A nanobody against a bacterial elongation factor G-binding protein

A phenylalanine on one of the target's strands lay at the middle of this binding site, with nanobody side chains gathered around its ring. Nearby were a patch of proline, leucine and tryptophan, two arginines, and a helical stretch bearing acidic residues. The target was a bacterial protein containing the C-terminal treble-clef zinc-finger domain of elongation factor G-binding proteins. All structures and outcomes here were computed, so a mutant's standing reflects a prediction and no measured affinity.

Target sequence: MFRIESEKELLRAFRSRDRKHVELPKGTQLPLFVRNYLSWVDPYGVRVFLVFVAPGGKQATGIAFRRDQQGDPALAPKMCDWCRTSTDAEIGLLTTDVDSKRRVGVNLCLDLRCGERLEAQADRSGRSLQDDTAQLIERMARFASEALGYAPGSDA

Starting nanobody: DVQLQESGGGSVQAGGSLTLSCTASGLDFRYAILGWYRQAPGKERELIATIGGDGDTDYKDSVQGRFIITRDNTGDNTKSTVTLQMNRLKPEDTAVYYCNTNVLNNIRQTWGQGTRVTVSS

Structure prediction before any mutation:
Amino acid sequence: MFRIESEKELLRAFRSRDRKHVELPKGTQLPLFVRNYLSWVDPYGVRVFLVFVAPGGKQATGIAFRRDQQGDPALAPKMCDWCRTSTDAEIGLLTTDVDSKRRVGVNLCLDLRCGERLEAQADRSGRSLQDDTAQLIERMARFASEALGYAPGSDA
Amino acid sequence: DVQLQESGGGSVQAGGSLTLSCTASGLDFRYAILGWYRQAPGKERELIATIGGDGDTDYKDSVQGRFIITRDNTGDNTKSTVTLQMNRLKPEDTAVYYCNTNVLNNIRQTWGQGTRVTVSS
Repeated sequence: MFRIESEKELLRAFRSRDRKHVELPKGTQLPLFVRNYLSWVDPYGVRVFLVFVAPGGKQATGIAFRRDQQGDPALAPKMCDWCRTSTDAEIGLLTTDVDSKRRVGVNLCLDLRCGERLEAQADRSGRSLQDDTAQLIERMARFASEALGYAPGSDA
Repeated sequence: DVQLQESGGGSVQAGGSLTLSCTASGLDFRYAILGWYRQAPGKERELIATIGGDGDTDYKDSVQGRFIITRDNTGDNTKSTVTLQMNRLKPEDTAVYYCNTNVLNNIRQTWGQGTRVTVSS
């Protein structure tokens, strides 16, 4: 669990290149308390925002994704690369800019509500929600480190 | 839909105690974090206490040691009751108190109507 005390703190979690795209839902009240990670979709359904704290980290990491709306449903991905759900979710390509020349993408739940789906799976299957949530956060952190250059524990 | 109902507000003299209650319903609260906010006249809403599904608590410095947050879920976790025991109340504790929950990993918030606490000197 972590807190976000102000909008300034929330925006600081994102890279400077992404901050201009971050839109809070109307009426959002700070401070926020966050159970595992925070996600939301912009009002137009084009961008998906993610805020989390990497394992062993102290500061929030923010990622601004675009929904890459590709045309052919027959070629659409069937499984979220992070939470591994393949049912009850719309799965698609979420992309983000690495720099001015490069974009990267991963096939994810388009709403990033992976945590709710893991809870539902744990209820049905007897899987450890704690373990599955830890794996989800680890995959977020690995993506941030490997694709976007976030330090994976610079205090180590 | 999540529904939140605060109760237990009232007037008390400085040094007194009050117990606030919040009933949350409408979702599964097994893993939810619940929290208390307050808003004094002319001030911004502030987060003063939280309690997680495992019972882990956190307090703002101004209430640490005076306020105690506790929670109790129904056996099926479809309702959660969160209590804020407020001791050694001061006039600066005068505010409308709101409960809130983070049931989902989502920025959307659900608020109750609040309960008023007045502490007279």

Residues are numbered sequentially along each chain, without an antibody numbering scheme. The central ring was the target's Phe33, contacted at the start by the nanobody's Ile33, Tyr37, Leu47, Thr50, Asn100 and Asn102. CDR1 reached the acidic stretch, while CDR3 paired with the backbone of the target's Ser39. Each mutant was made from, and compared with, the best design so far, called the parent.

The first substitution was N102Q in CDR3, where the asparagine lay against the target's Phe33 and hydrogen-bonded to its backbone. The mutant scored above the starting design and became the parent. Gln102 kept both interactions. Around it, the nanobody's Leu104 gained contact with the target's Arg35 as Tyr31 and Ile33 gave theirs up, and the nanobody's Tyr37 lost a hydrogen bond to the target's Pro31. The longer amide may have let the loop settle more comfortably, though the contacts offered no clear explanation.

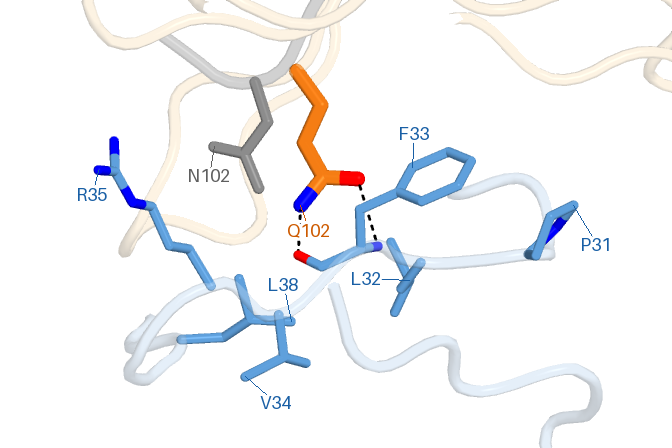
N102Q beside the target's Leu32, Phe33 and Arg35, with the old side chain in gray, the new one in orange and target residues in blue. Each close-up shows one of several predicted models, with close polar atoms joined by dashes; some don't hold up in repeat predictions, and the text doesn't count them.

Next, Q102K was paired with N106D. Gln102 held the target's Phe33, while Asn106, also in CDR3, only grazed the region around Ser39, Arg113 and Glu116. This pair scored below the parent. Asp106 formed a salt bridge with the target's Arg113, but Lys102 moved onto Leu32 and lost both interactions with Phe33. Giving up that central hold could have outweighed the new bridge, although either substitution might have been responsible.

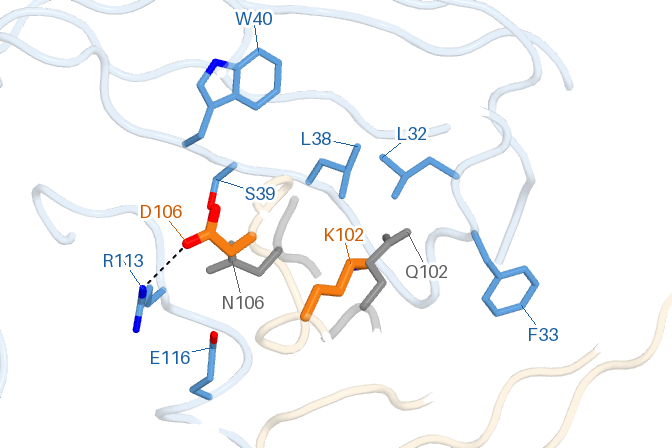
Q102K and N106D with the target's Leu32, Phe33, Arg113 and Glu116.

Another mutant combined R30V, D58N and L104E, one in each CDR. Arg30 and Asp58 had made salt bridges with the target's Asp123 and Arg3, respectively, and Leu104 had rested on Met1 and Arg35. The score fell below the parent's. Val30 found no steady partner, Asn58 only brushed Arg3, and Glu104 bridged to Arg35 while leaving Met1. Trading two salt bridges and a hydrophobic contact for one new bridge was probably a poor exchange.

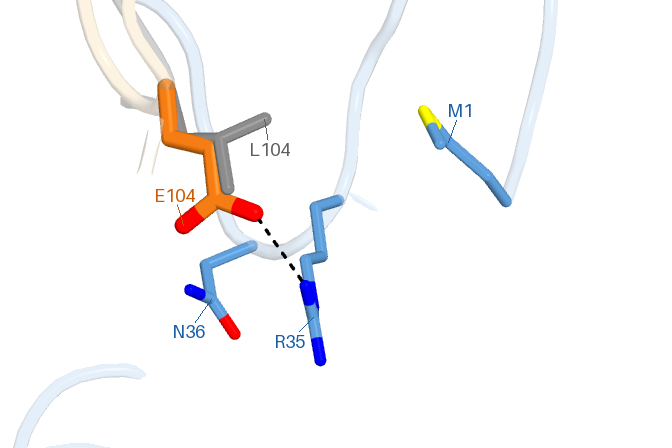
L104E near the target's Met1, Arg35 and Asn36.

V103R replaced a CDR3 valine that had no steady contact with the target in the parent. It scored above the parent and was carried forward. Arg103 lay along the target's Glu116 and formed a salt bridge with Glu119, while the nanobody's Asn105 gained a hydrogen bond to the backbone of the target's Tyr37. A long, positive side chain apparently reached an acidic surface that valine was too short to use.

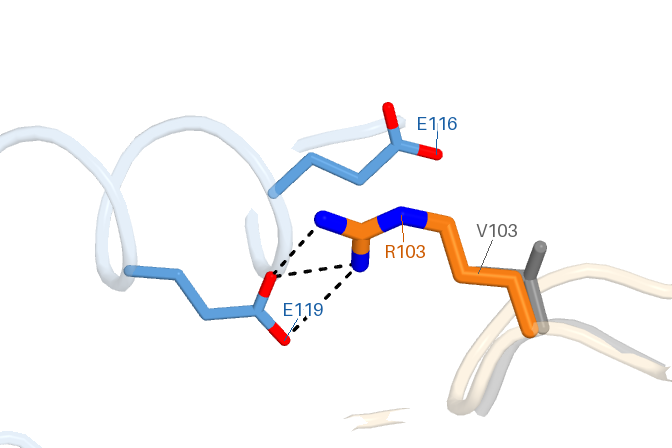
V103R with the target's Glu116 and Glu119.

G52D and R108Y came together. Gly52 in CDR2 had no regular partner, and Arg108 in CDR3 sat close to another positive charge, the target's Arg113. The double mutant scored above its parent and took its place. Tyr108 packed against the target's Pro25, Trp40 and Arg113 and hydrogen-bonded to the backbone of Val41, whereas Asp52 only skimmed Met1 and Arg35. Replacing a repulsive charge with a well-seated ring seemed the likelier source of the gain, but the two substitutions were not separated.

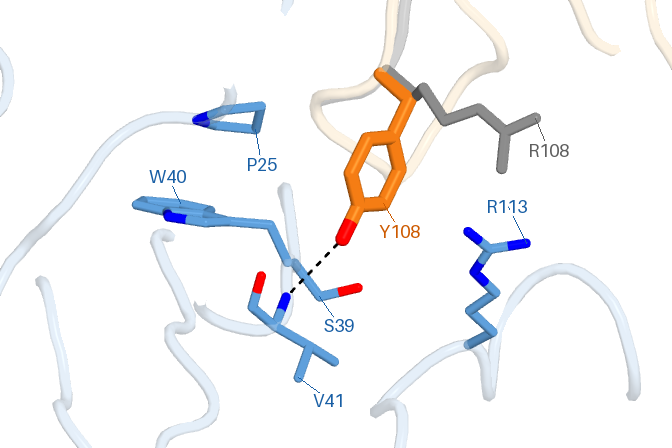
R108Y among the target's Pro25, Trp40, Val41 and Arg113.

The following mutant carried D54S and Y108F. Asp54 in CDR2 by then had a salt bridge with the target's Arg35, and Tyr108 touched Pro25, Trp40, Val41 and Arg113. The result was a score below the parent's. Ser54 made no lasting contact, Phe108 kept only Pro25, and the nanobody's Ile107 lost its backbone bond to the target's Ser39. The tyrosine hydroxyl may have helped position the ring, though the missing salt bridge could also have counted.

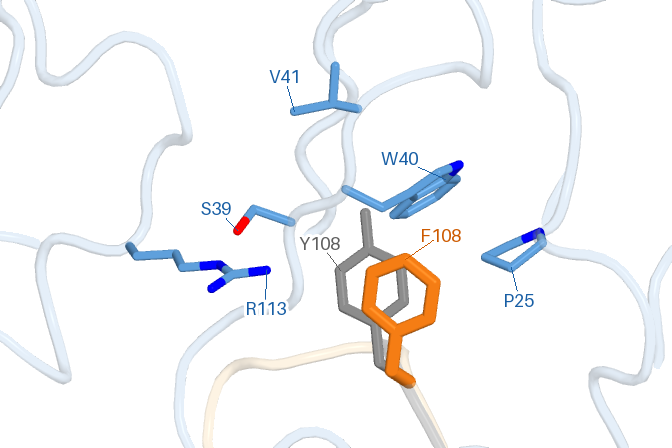
Y108F with the target's Pro25, Trp40, Val41 and Arg113.

Y31P was then combined with Q109W. Tyr31 in CDR1 lay against the target's Glu119 and Leu129, and Gln109 in CDR3 hydrogen-bonded to the backbone of Gln29. This mutant scored far below the parent. Pro31 made a backbone hydrogen bond to the target's Arg35 but lost the tyrosine's packing, and Trp109 lay on Phe33 without the bond to Gln29. The pairing between the nanobody's Ile107 and the target's Ser39 went too, suggesting that the disturbance spread along CDR3.

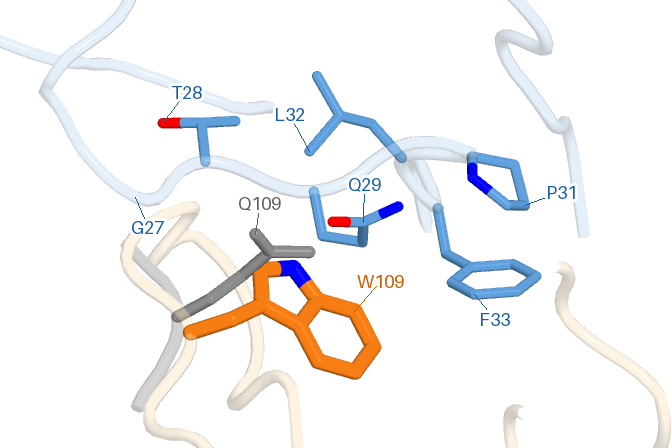
Q109W near the target's Gln29, Pro31, Leu32 and Phe33.

A triple mutant brought together Y31K, I107L and Q109S. Tyr31 and Gln109 had the partners just described, while Ile107 nestled against the target's Pro25, Leu32 and Trp40 and paired with the backbone of Ser39. It scored far below the parent. The prediction gave no reliable placement for the nanobody, so no new contacts could be read. Altering three points of attachment at once may have been too much, and no single substitution could be blamed.

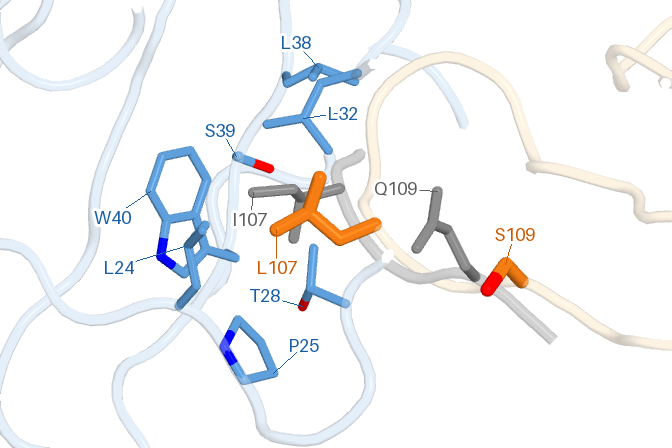
I107L and Q109S with the target's Pro25, Leu32, Ser39 and Trp40.

Y31D on its own replaced the ring that rested on the target's Glu119 and Leu129. The mutant came in below the parent. Asp31 lost that packing and put a negative charge near Glu119, and the nanobody's Asp54 and Arg103 lost contacts with Arg35 and Glu116, respectively. Both repulsion and the loss of a broad side chain probably contributed. The result also made it plausible that removing Tyr31 had hurt the two preceding mutants.

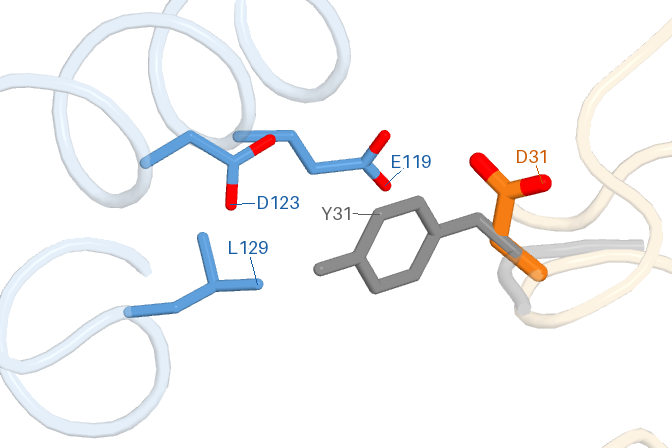
Y31D beside the target's Glu119, Asp123 and Leu129.

I33T, D58L and Y108I made up the next mutant. The nanobody's Ile33 had touched the target's Met1 and Phe33, Asp58 had bridged to Arg3, and Tyr108 had spanned Pro25, Trp40, Val41 and Arg113. Together they scored below the parent. Thr33 had no steady contact, Leu58 traded the salt bridge for packing on Arg3 and Phe33, and Ile108 reached only Pro25. The nanobody's Gln102 also let go of Phe33. Thinner coverage of the target's two aromatic residues, Phe33 and Trp40, was one likely cost.

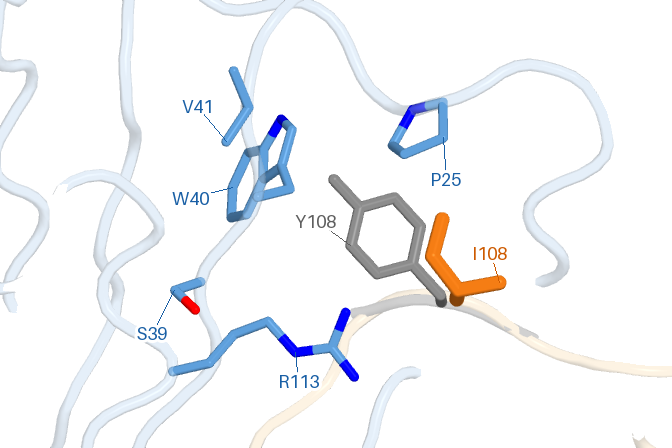
Y108I with the target's Pro25, Trp40, Val41 and Arg113.

Then came D28N, N106H and I107P. Asp28 in CDR1 sat near the like charge of the target's Asp123, Asn106 now hydrogen-bonded to Glu116, and Ile107 held the hydrophobic patch and Ser39. The mutant scored about level with the parent, which was retained. Asn28 removed the repulsion, and His106 kept the bond to Glu116 while adding contacts with Ser39 and Leu112. Pro107 extended the packing to Leu24. Proline has no backbone NH to donate, and the pairing with Ser39 passed to the nanobody's Asn105. Meanwhile Arg103 lost the target's Glu116 and Glu119, so gains and losses may have cancelled.

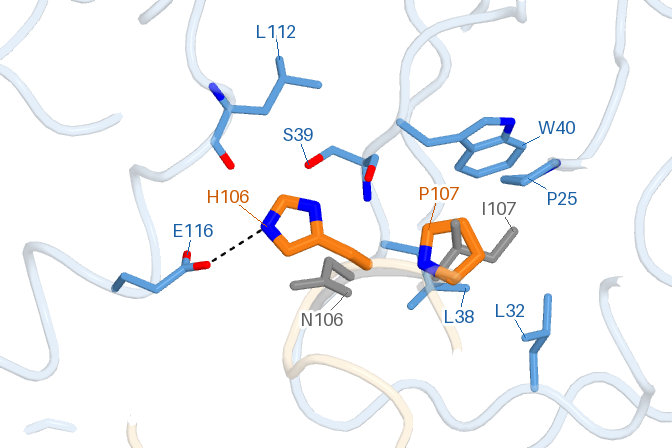
N106H and I107P among the target's Pro25, Leu32, Ser39, Trp40, Leu112 and Glu116.

N106D returned as a single substitution, replacing the asparagine bonded to the target's Glu116. Its score was below the parent's. Asp106 again bridged to Arg113, but the bond to Glu116 was gone. A negative charge so near that glutamate may have cost more than the bridge supplied, which could also have contributed to the earlier result with Q102K.

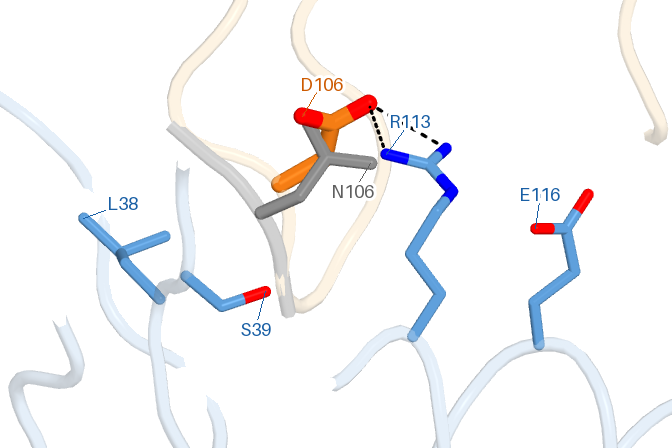
N106D with the target's Ser39, Arg113 and Glu116.

N106H and I107P appeared again, this time with N105G. In the parent, Asn105 leaned on the target's Tyr37, Asn106 bonded to Glu116, and Ile107 contacted Pro25, Leu32, Trp40 and Ser39. The combination scored above the parent, and all three substitutions were kept. Gly105 paired with the backbone of Ser39, Pro107 covered Leu24, Pro25, Leu32 and Trp40, and His106 made only glancing contacts. Arg103 kept its acidic partners this time. A flexible glycine may have helped the loop accommodate the rigid proline, but the earlier version also carried D28N, so glycine's role was not isolated.

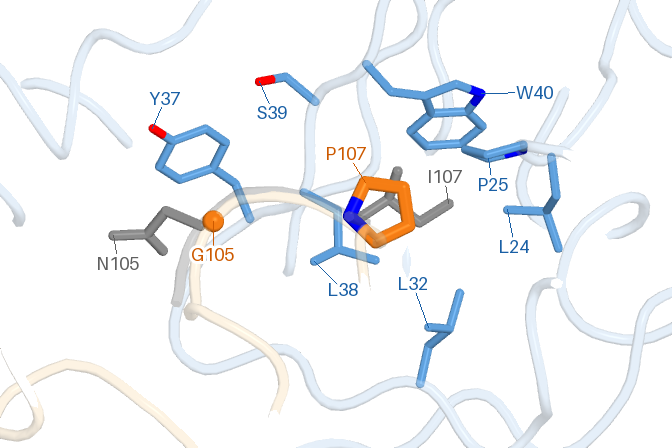
N105G and I107P with the target's Leu24, Pro25, Leu32, Tyr37, Ser39 and Trp40.

Y31R, P107S and Y108W were applied to this new parent. Tyr31 still lay on the target's Glu119 and Leu129, Pro107 filled the hydrophobic patch, and Tyr108 touched Pro25 and Trp40. The score dropped far below the parent's. Arg31 gained a salt bridge with Glu119 but lost Leu129, Ser107 retained only Trp40, and Trp108 merely brushed Arg113. A complementary charge apparently could not make up for so much lost packing.

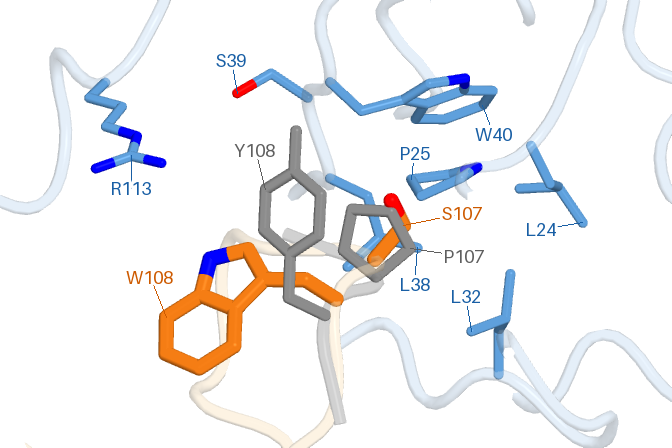
P107S and Y108W near the target's Leu24, Pro25, Leu32, Trp40 and Arg113.

D54N removed the charge from the CDR2 aspartate that bridged to the target's Arg35. The mutant scored essentially even with the parent, which stayed in place. Asn54 hardly touched Arg35, while the nanobody's Asp52 picked up contact with Met1. The bridge seemed dispensable, hinting that Y108F had been the costlier half of the earlier pairing with D54S.

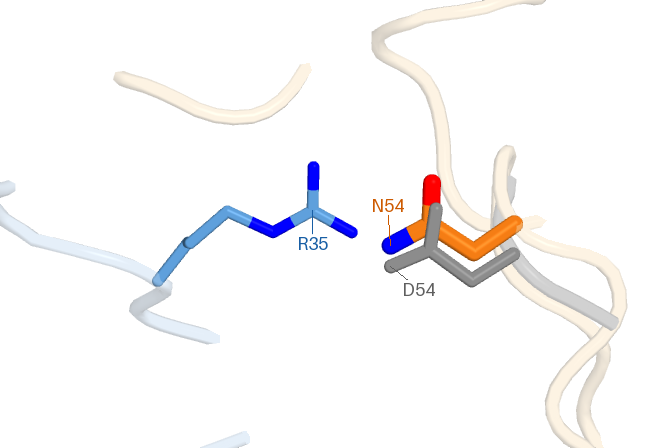
D54N beside the target's Arg35.

The best design overall was therefore the one carrying G52D, N102Q, V103R, N105G, N106H, I107P and R108Y. It scored far above the starting nanobody, and its interface was predicted with confidence.

Final nanobody: DVQLQESGGGSVQAGGSLTLSCTASGLDFRYAILGWYRQAPGKERELIATIDGDGDTDYKDSVQGRFIITRDNTGDNTKSTVTLQMNRLKPEDTAVYYCNTQRLGHPYQTWGQGTRVTVSS

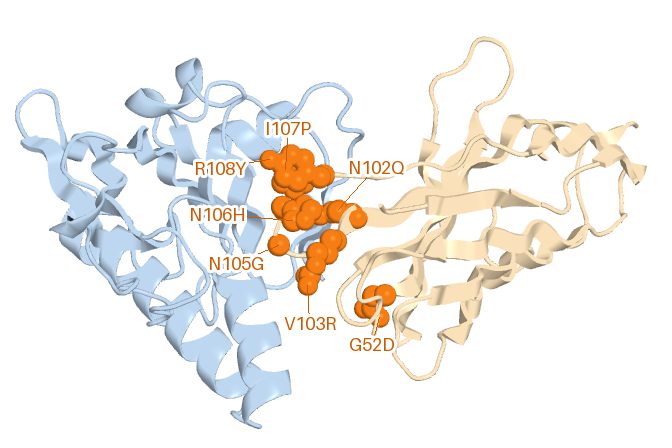
The whole final complex, with the target in pale blue, the nanobody in pale orange and the side chains that differ from the start as orange spheres.

For this target, the predictions favored a binder that covered two hydrophobic areas. The target's Phe33 was enclosed by the nanobody's Ile33, Leu47, Thr50 and Leu104, with glutamine at position 102 also bonding to its backbone. The patch around the target's Pro25 and Trp40 suited a compact nonpolar residue at 107, proline in the best design, and tyrosine at 108. Between these areas, CDR3 paired with the target's Ser39 backbone, through Gly105 once proline was present, and Gln109 secured the edge at Gln29. On the acidic side, the predictions favored arginine at 103 and tyrosine at 31, and every mutant lacking that tyrosine scored lower. The bridges from the nanobody's Arg30 and Asp58 to the target's Asp123 and Arg3 looked worth keeping, though neither was tested alone, while the charge at 54 appeared optional. The predictions argued against aspartate at 31 or 106, close to the target's glutamates, and against giving up packing to gain a salt bridge.